Substitutions in a nanobody modelled against the enamine deaminase RidA

The nanobody covered a largely helical patch on the enamine deaminase RidA from Actinomycetes, where exposed hydrophobic side chains and small alanines lay beside polar and acidic residues. All structures described here, and all gains, losses and ties between designs, were computational estimates rather than measurements.

Target sequence: MRNPTPVTSPAIGPAAGPYSPAVRVGDLLFVSGQGPFRPDGSQAGPTFHDQAEAVFDNIAALAAEAGTSLAHAVRIGCYLSTLAHFAEWNEACQRRLSAPHPARTTVPVALPGFDIEVDAVLWIPPASEDAASEDAAR

Starting nanobody sequence: QVQLQESGGGLVQAGGSLRLSCAASGSTFGLILMGWYRQAPGKQRELVAVIDARGTIYADSVKGRFTISRDNAKNTVYLQMDSLRPEDTAVYYCNALFYRSGLEDYWGQGTQVTVSS

Computed backbone of the complex, before any changes:
Amino acid sequence: MRNPTPVTSPAIGPAAGPYSPAVRVGDLLFVSGQGPFRPDGSQAGPTFHDQAEAVFDNIAALAAEAGTSLAHAVRIGCYLSTLAHFAEWNEACQRRLSAPHPARTTVPVALPGFDIEVDAVLWIPPASEDAASEDAAR
Amino acid sequence: QVQLQESGGGLVQAGGSLRLSCAASGSTFGLILMGWYRQAPGKQRELVAVIDARGTIYADSVKGRFTISRDNAKNTVYLQMDSLRPEDTAVYYCNALFYRSGLEDYWGQGTQVTVSS
């Protein structure tokens, strides 16, 4: 197992503190909590649907940098401003994620001016590493 | 093992009123909130109103016009819809959220509300 490697994306603004947007350890990508912020720094909304889409877009952007996708999510932590959004959160998961469904925690928490934050762990399939080795062999 | 039975939808003129009801039956232990969500043609299903032990939450578009209430003895929630507008036209779905071995939610079949101008 190689040392943990930070992963960033141009679609995600620079880290504003002592954290990485994502960290790769072996064949797993650990994605820090993503809020509903667009690449230009603006906040998505006001609907929950728009916020959830922006959050998943941010996770997907980090996944792509590591050669994986939302289809390979294995763990999802979701933090909602109120459980009134739980049903809408389920619909977002059905729309953006694939079976087998990830292990999941969903809890209500105080959030600063938005309704959803999500962290994740994704599996990184071997094909992305094979592509990098193929390029090096040229 | 939870069933949600909705009623009260229909056709109404703008400015009119309707009262929706939704009763939860079956194994109802662990119920933590009930609410109403709606889906207009070509749109996503969205929150309308929710009630739990701590109070009520309303979408901004319905505040002051819609009132959610409940009868805990019957596990029934009501949506009084006043001052209806054509943009309130949608299928209204009841949802009930439970905490048992985790969070579980259940949907009703939906009831059509049509507001004519």

Residues were numbered sequentially along each chain, without an antibody numbering scheme. In the starting model, the binder's CDR3 residues L97 and L103 lay against target L83 and F86, and L33 of CDR1 also met L83. From CDR2, V50 touched target A84 and I57 touched target T82. The framework contributed extensively: Y37 hydrogen-bonded to the backbone of target A84, L47 rested on the same alanine, Y37 and W107 covered target A87, Q44 met target H49, and R45 formed a salt bridge with target E91. Each variant was built on, and compared with, the best design so far, called the working design.

I57T, in CDR2, was predicted to be deleterious. Isoleucine had rested against target T82, whereas the threonine variant could not be placed reliably on the target. Threonine keeps the branched shape but is shorter and more polar, so it may have offered too little nonpolar surface.

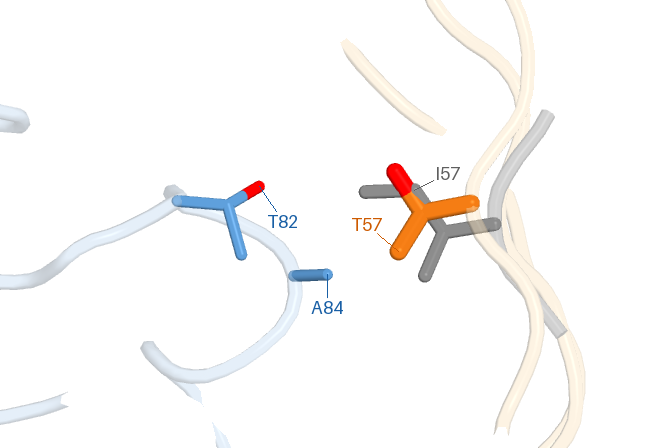
I57T is shown near target T82 and A84, with the old side chain in gray, the new one in orange and target residues in blue. In every panel, a dashed line is a polar contact in that particular model; the discussion ignores those that don't recur across predictions.

I57A+D105G ranked far lower than the starting design. In CDR3, D105 had touched target F86 and hydrogen-bonded to target N90. Glycine removed that side chain while alanine cut back the one facing T82. The binding mode became uncertain, and the two truncations could not be judged separately.

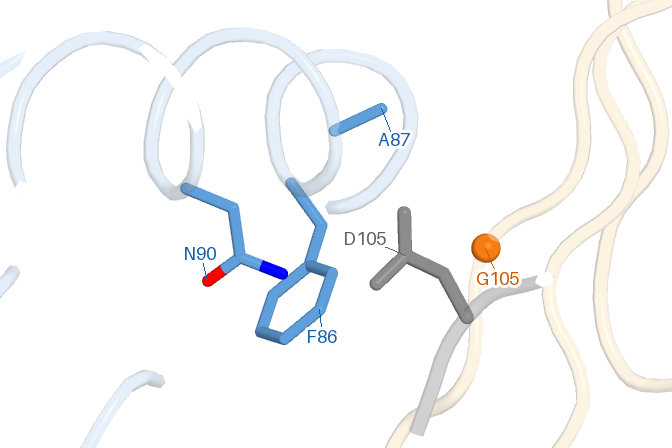
D105G is shown with target F86, A87 and N90.

I57Q+D105Y came out far behind in the prediction. It put a flexible amide in place of the isoleucine at target T82 and a bulky ring in place of the aspartate at F86 and N90. No dependable complex emerged to show which was poorly accommodated.

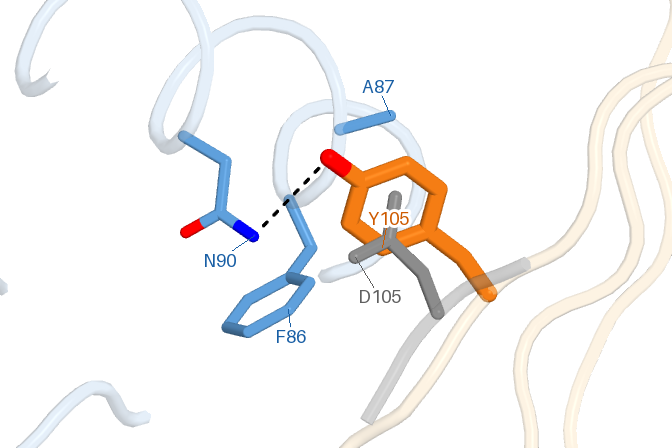
D105Y is shown beside target F86, A87 and N90.

L97F+D105Y was predicted to be very harmful. Both CDR3 residues had touched target F86, and L97 also met L83. Two new aromatic rings might have crowded this surface, although the model was too uncertain to demonstrate a clash.

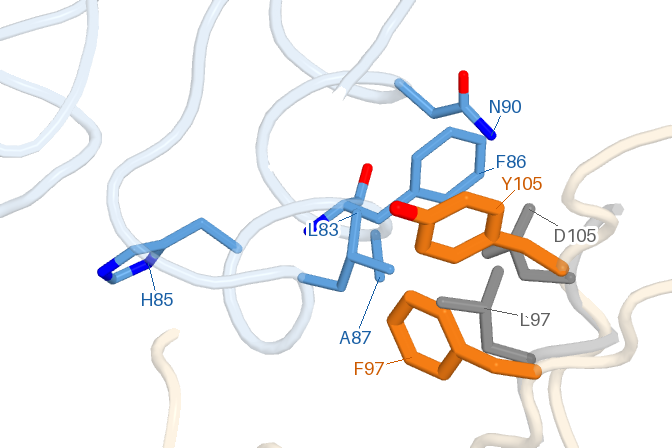
L97F+D105Y is overlaid on the earlier design's pose, with target L83, H85, F86, A87 and N90.

I32V+L103F also ranked far lower. I32, in CDR1, had only grazed target L83, while L103 had reached L83, F86 and the strand residue T106. Both replacements were hydrophobic, yet the variant found no convincing orientation, suggesting that shape mattered as well as hydrophobicity.

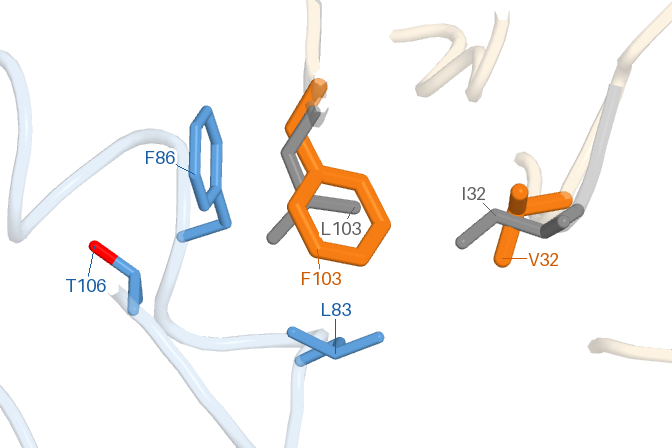
I32V+L103F is shown with target L83, F86 and T106.

For I32P+I57F, the prediction was strongly deleterious. Proline constrained the CDR1 backbone near target L83, and phenylalanine enlarged the side chain that had met T82. Either could have disturbed the fit, and the resulting placement was too doubtful to interpret. The starting sequence remained the working design.

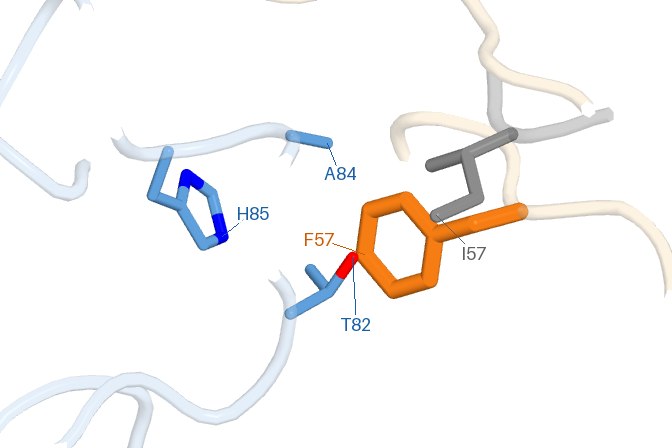
I57F is shown near target T82, A84 and H85.

D105N was predicted to be beneficial and entered the working design. Asparagine kept the contact with target F86 and added one with A87, although the hydrogen bond to N90 disappeared. In the framework, Q44 now lay against target R95 and hydrogen-bonded to it, and the L47 backbone hydrogen-bonded to target E88. Removing a negative charge while preserving size plausibly suited a helix that carried the acidic E88 and E91, and may have let the framework settle more closely.

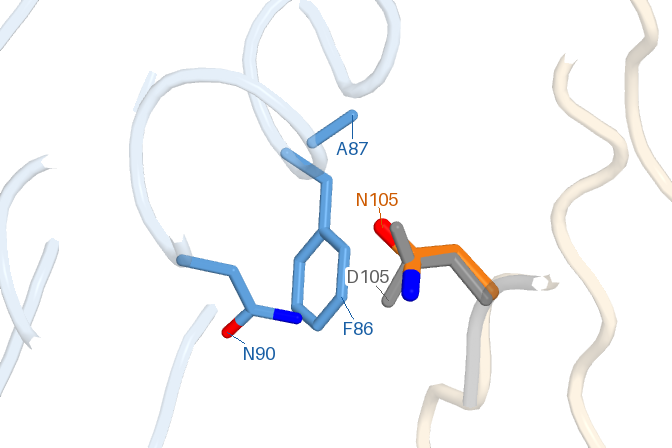
D105N is shown with target F86, A87 and N90.

I57T+L103M came out behind the new working design. Threonine touched target A84 instead of T82, and methionine retained L83 and F86 but not T106. Binder L47 gained contact with target H85, while N105 lost F86. The CDR3 fit seemed to have loosened, but neither substitution could be blamed alone.

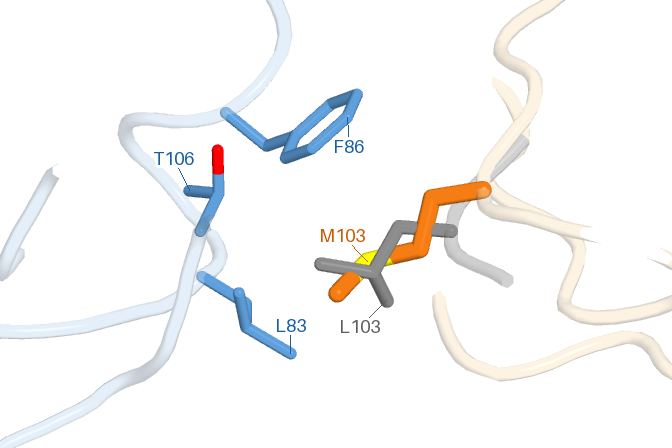
L103M is shown with target L83, F86 and T106.

N105G was predicted to be harmful. The asparagine's contacts with target F86 and A87 vanished, and binder Q44 no longer rested against target R95. Since glycine is also uncharged, the advantage of asparagine probably required a side chain that occupied this space as well as the absence of charge.

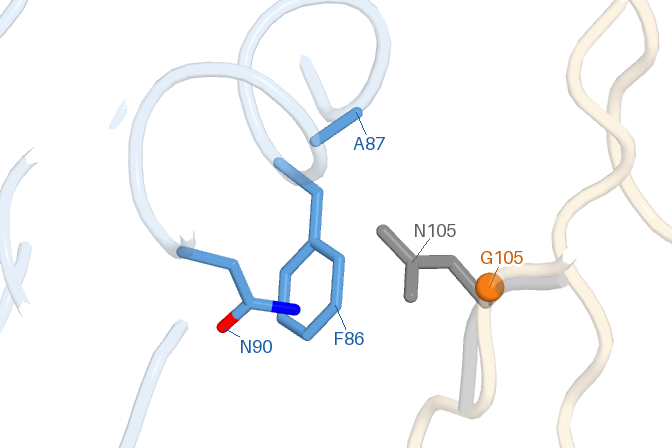
N105G is shown beside target F86, A87 and N90.

L31M+R54G ranked higher, and both substitutions were carried forward. Neither position 31 in CDR1 nor position 54 in CDR2 made a persistent contact with the target, before or after. The contacts therefore did not explain the gain, and its division between the two substitutions was unknown.

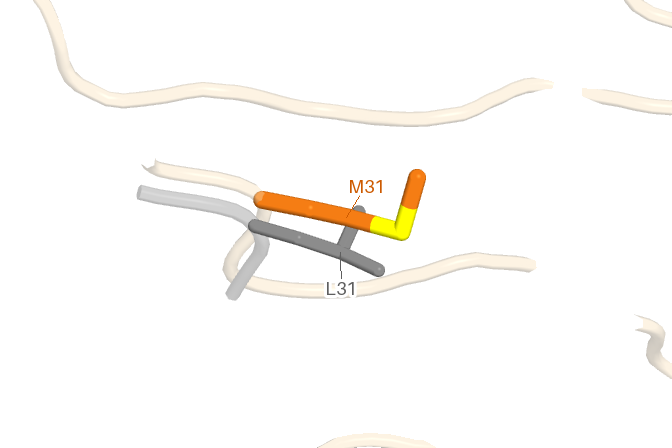
L31M is shown with no target residue close enough to be drawn.

N95L+L103N was predicted to be strongly deleterious. At the base of CDR3, binder N95 had only brushed target A87, whereas L103 had covered L83, F86 and T106. The variant had no reliable placement. A polar amide would be expected to suit that largely hydrophobic surface poorly, although the leucine at 95 may also have contributed.

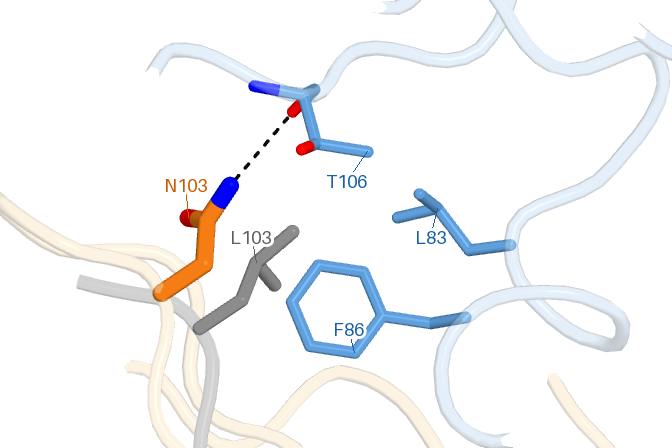
L103N is shown with target L83, F86 and T106.

I57T, retested on the working design that now included L31M, R54G and D105N, was predicted to be neutral. Threonine exchanged the contact with target T82 for one with A84, which may have compensated in this background. With no clear gain, isoleucine was retained.

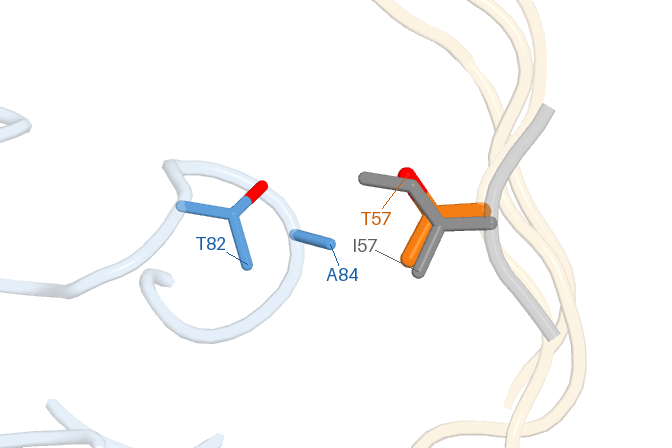
I57T is shown with target T82 and A84.

I32M+L103I fell far behind in the prediction. Methionine made fuller contact with target L83 than I32 had, while isoleucine at 103 kept L83 and F86 but lost T106. Binder N105 also lost target A87. Branching next to the backbone may have altered the CDR3 fit, but these modest contact changes did not readily account for so large a drop.

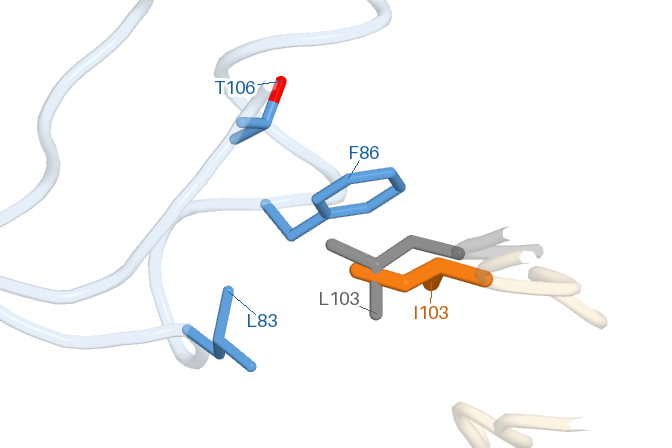
L103I is shown with target L83, F86 and T106.

V50A+L97P ranked far lower. Alanine shortened the CDR2 side chain that had met target A84, and proline replaced the CDR3 leucine lying on L83 and F86. The complex could not be modelled with confidence. Proline removes both the leucine's reach and a backbone hydrogen-bond donor, making it a plausible but unproven cause.

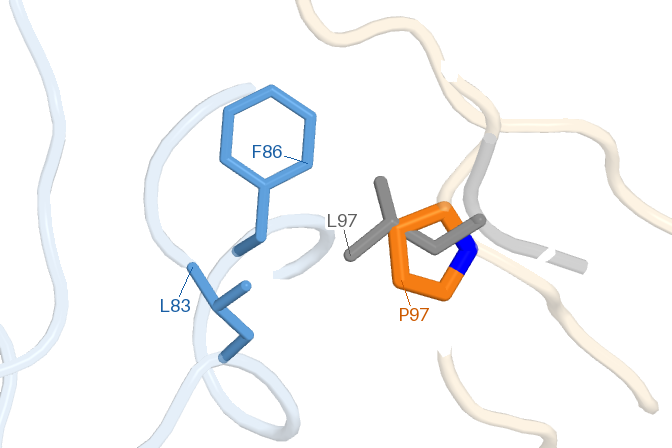
L97P is shown with target L83 and F86.

The prediction for L33V+V50I was very harmful. The substitutions shortened the CDR1 side chain on target L83 and lengthened the CDR2 side chain on target A84. Although chemically conservative, they left the binder's position unresolved, perhaps through a gap at one site or crowding at the other.

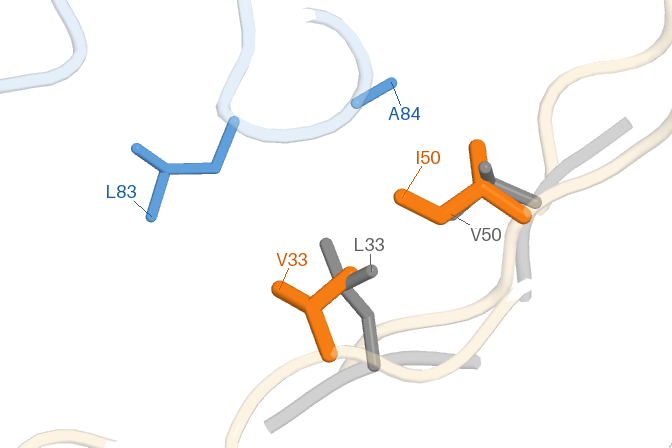
L33V+V50I is shown with target L83 and A84.

I32F+N105Y came out far behind the working design. Phenylalanine lay against target L83, and tyrosine kept F86 and A87 while adding contact and a hydrogen bond with N90. Elsewhere, binder L33 moved from target L83 to A84 and L47 gained H85, but Y37 lost A87 and Q44 lost its hydrogen bond to R95. The larger rings appeared to win local contacts at the expense of the wider fit. Tyrosine at 105 had accompanied a large drop each time, though never as the sole substitution.

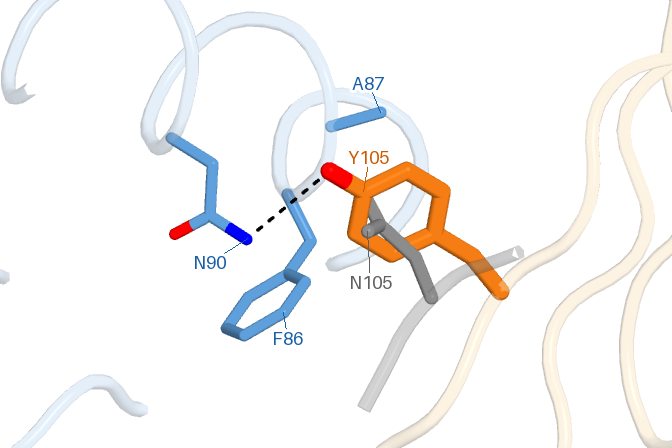
N105Y is shown with target F86, A87 and N90.

V50G+L103M was predicted to be helpful, and the pair joined the working design. Glycine gave up the valine's contact with target A84, and methionine stayed on L83 and F86 while losing T106. Binder L33 gained A84, and L47 gained H85. Removing the valine may have made room for these neighbours, with flexible methionine adapting to the hydrophobic patch. However, the H85 contact had appeared before with valine present, and L103M had ranked lower when paired with I57T in an earlier background, so the benefit could be assigned only to the pair.

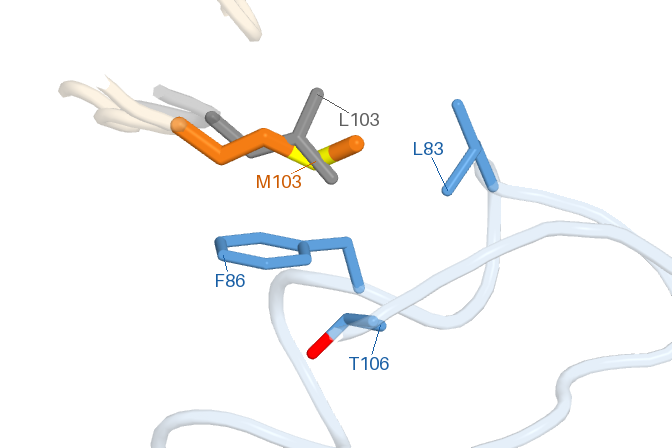
L103M is shown against target L83, F86 and T106.

I57T, applied to this working design, ranked lower. Threonine kept only a marginal contact with target T82, and binder R45 lost its close packing against target E91. Here the shorter side chain found no substitute contact at A84, consistent with a cost that depended on the surrounding sequence. Isoleucine was kept.

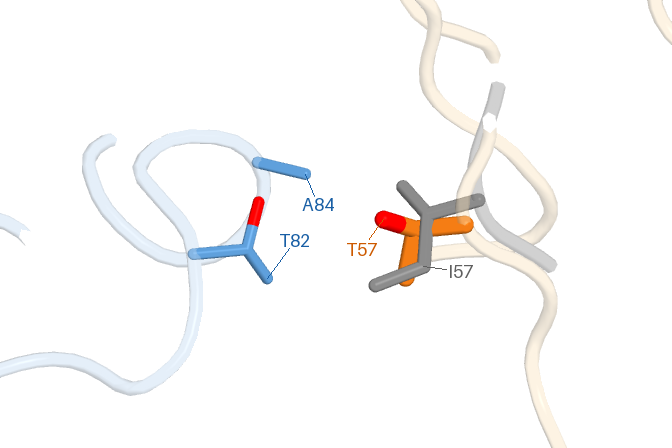
I57T is shown near target T82 and A84.

The best design overall carried L31M+V50G+R54G+L103M+D105N. It ranked far higher than the starting nanobody, and its predicted interface was of moderate confidence.

Final nanobody sequence: QVQLQESGGGLVQAGGSLRLSCAASGSTFGMILMGWYRQAPGKQRELVAGIDAGGTIYADSVKGRFTISRDNAKNTVYLQMDSLRPEDTAVYYCNALFYRSGMENYWGQGTQVTVSS

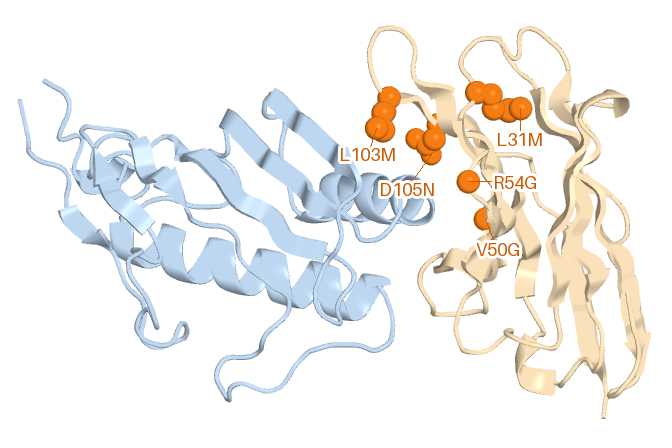
The whole final complex is shown with the target in pale blue, the binder in pale orange and side chains that differ from the start as orange spheres.

Taken together, the predictions favored aliphatic cover for target L83 and F86, with leucines at binder positions 33 and 97 and leucine or methionine at 103, the latter in combination with G50. Beside target F86 and A87, they favored a compact, neutral amide at 105 over aspartate or glycine. Isoleucine at 57 remained the preferred partner for target T82, since threonine at best tied with it. M31 and G54 were favored together without an evident role at the interface.

The framework supplied the rest of the modelled interface, although its contacting residues were never varied. Y37 bonded to the target A84 backbone and covered A87 and E88, W107 met A87, and L47 lay on A84 and H85 while its backbone bonded to E88. Q44 touched H49 and bonded to R95, and R45 paired with E91. The predictions disfavored variants with new aromatic rings at 32, 57, 97, 103 or 105, proline at 32 or 97, asparagine or isoleucine at 103, or V33 with I50, although all of these were tested only in pairs. Overall, they favored moderately sized side chains that covered the hydrophobic patch while preserving the framework's polar contacts.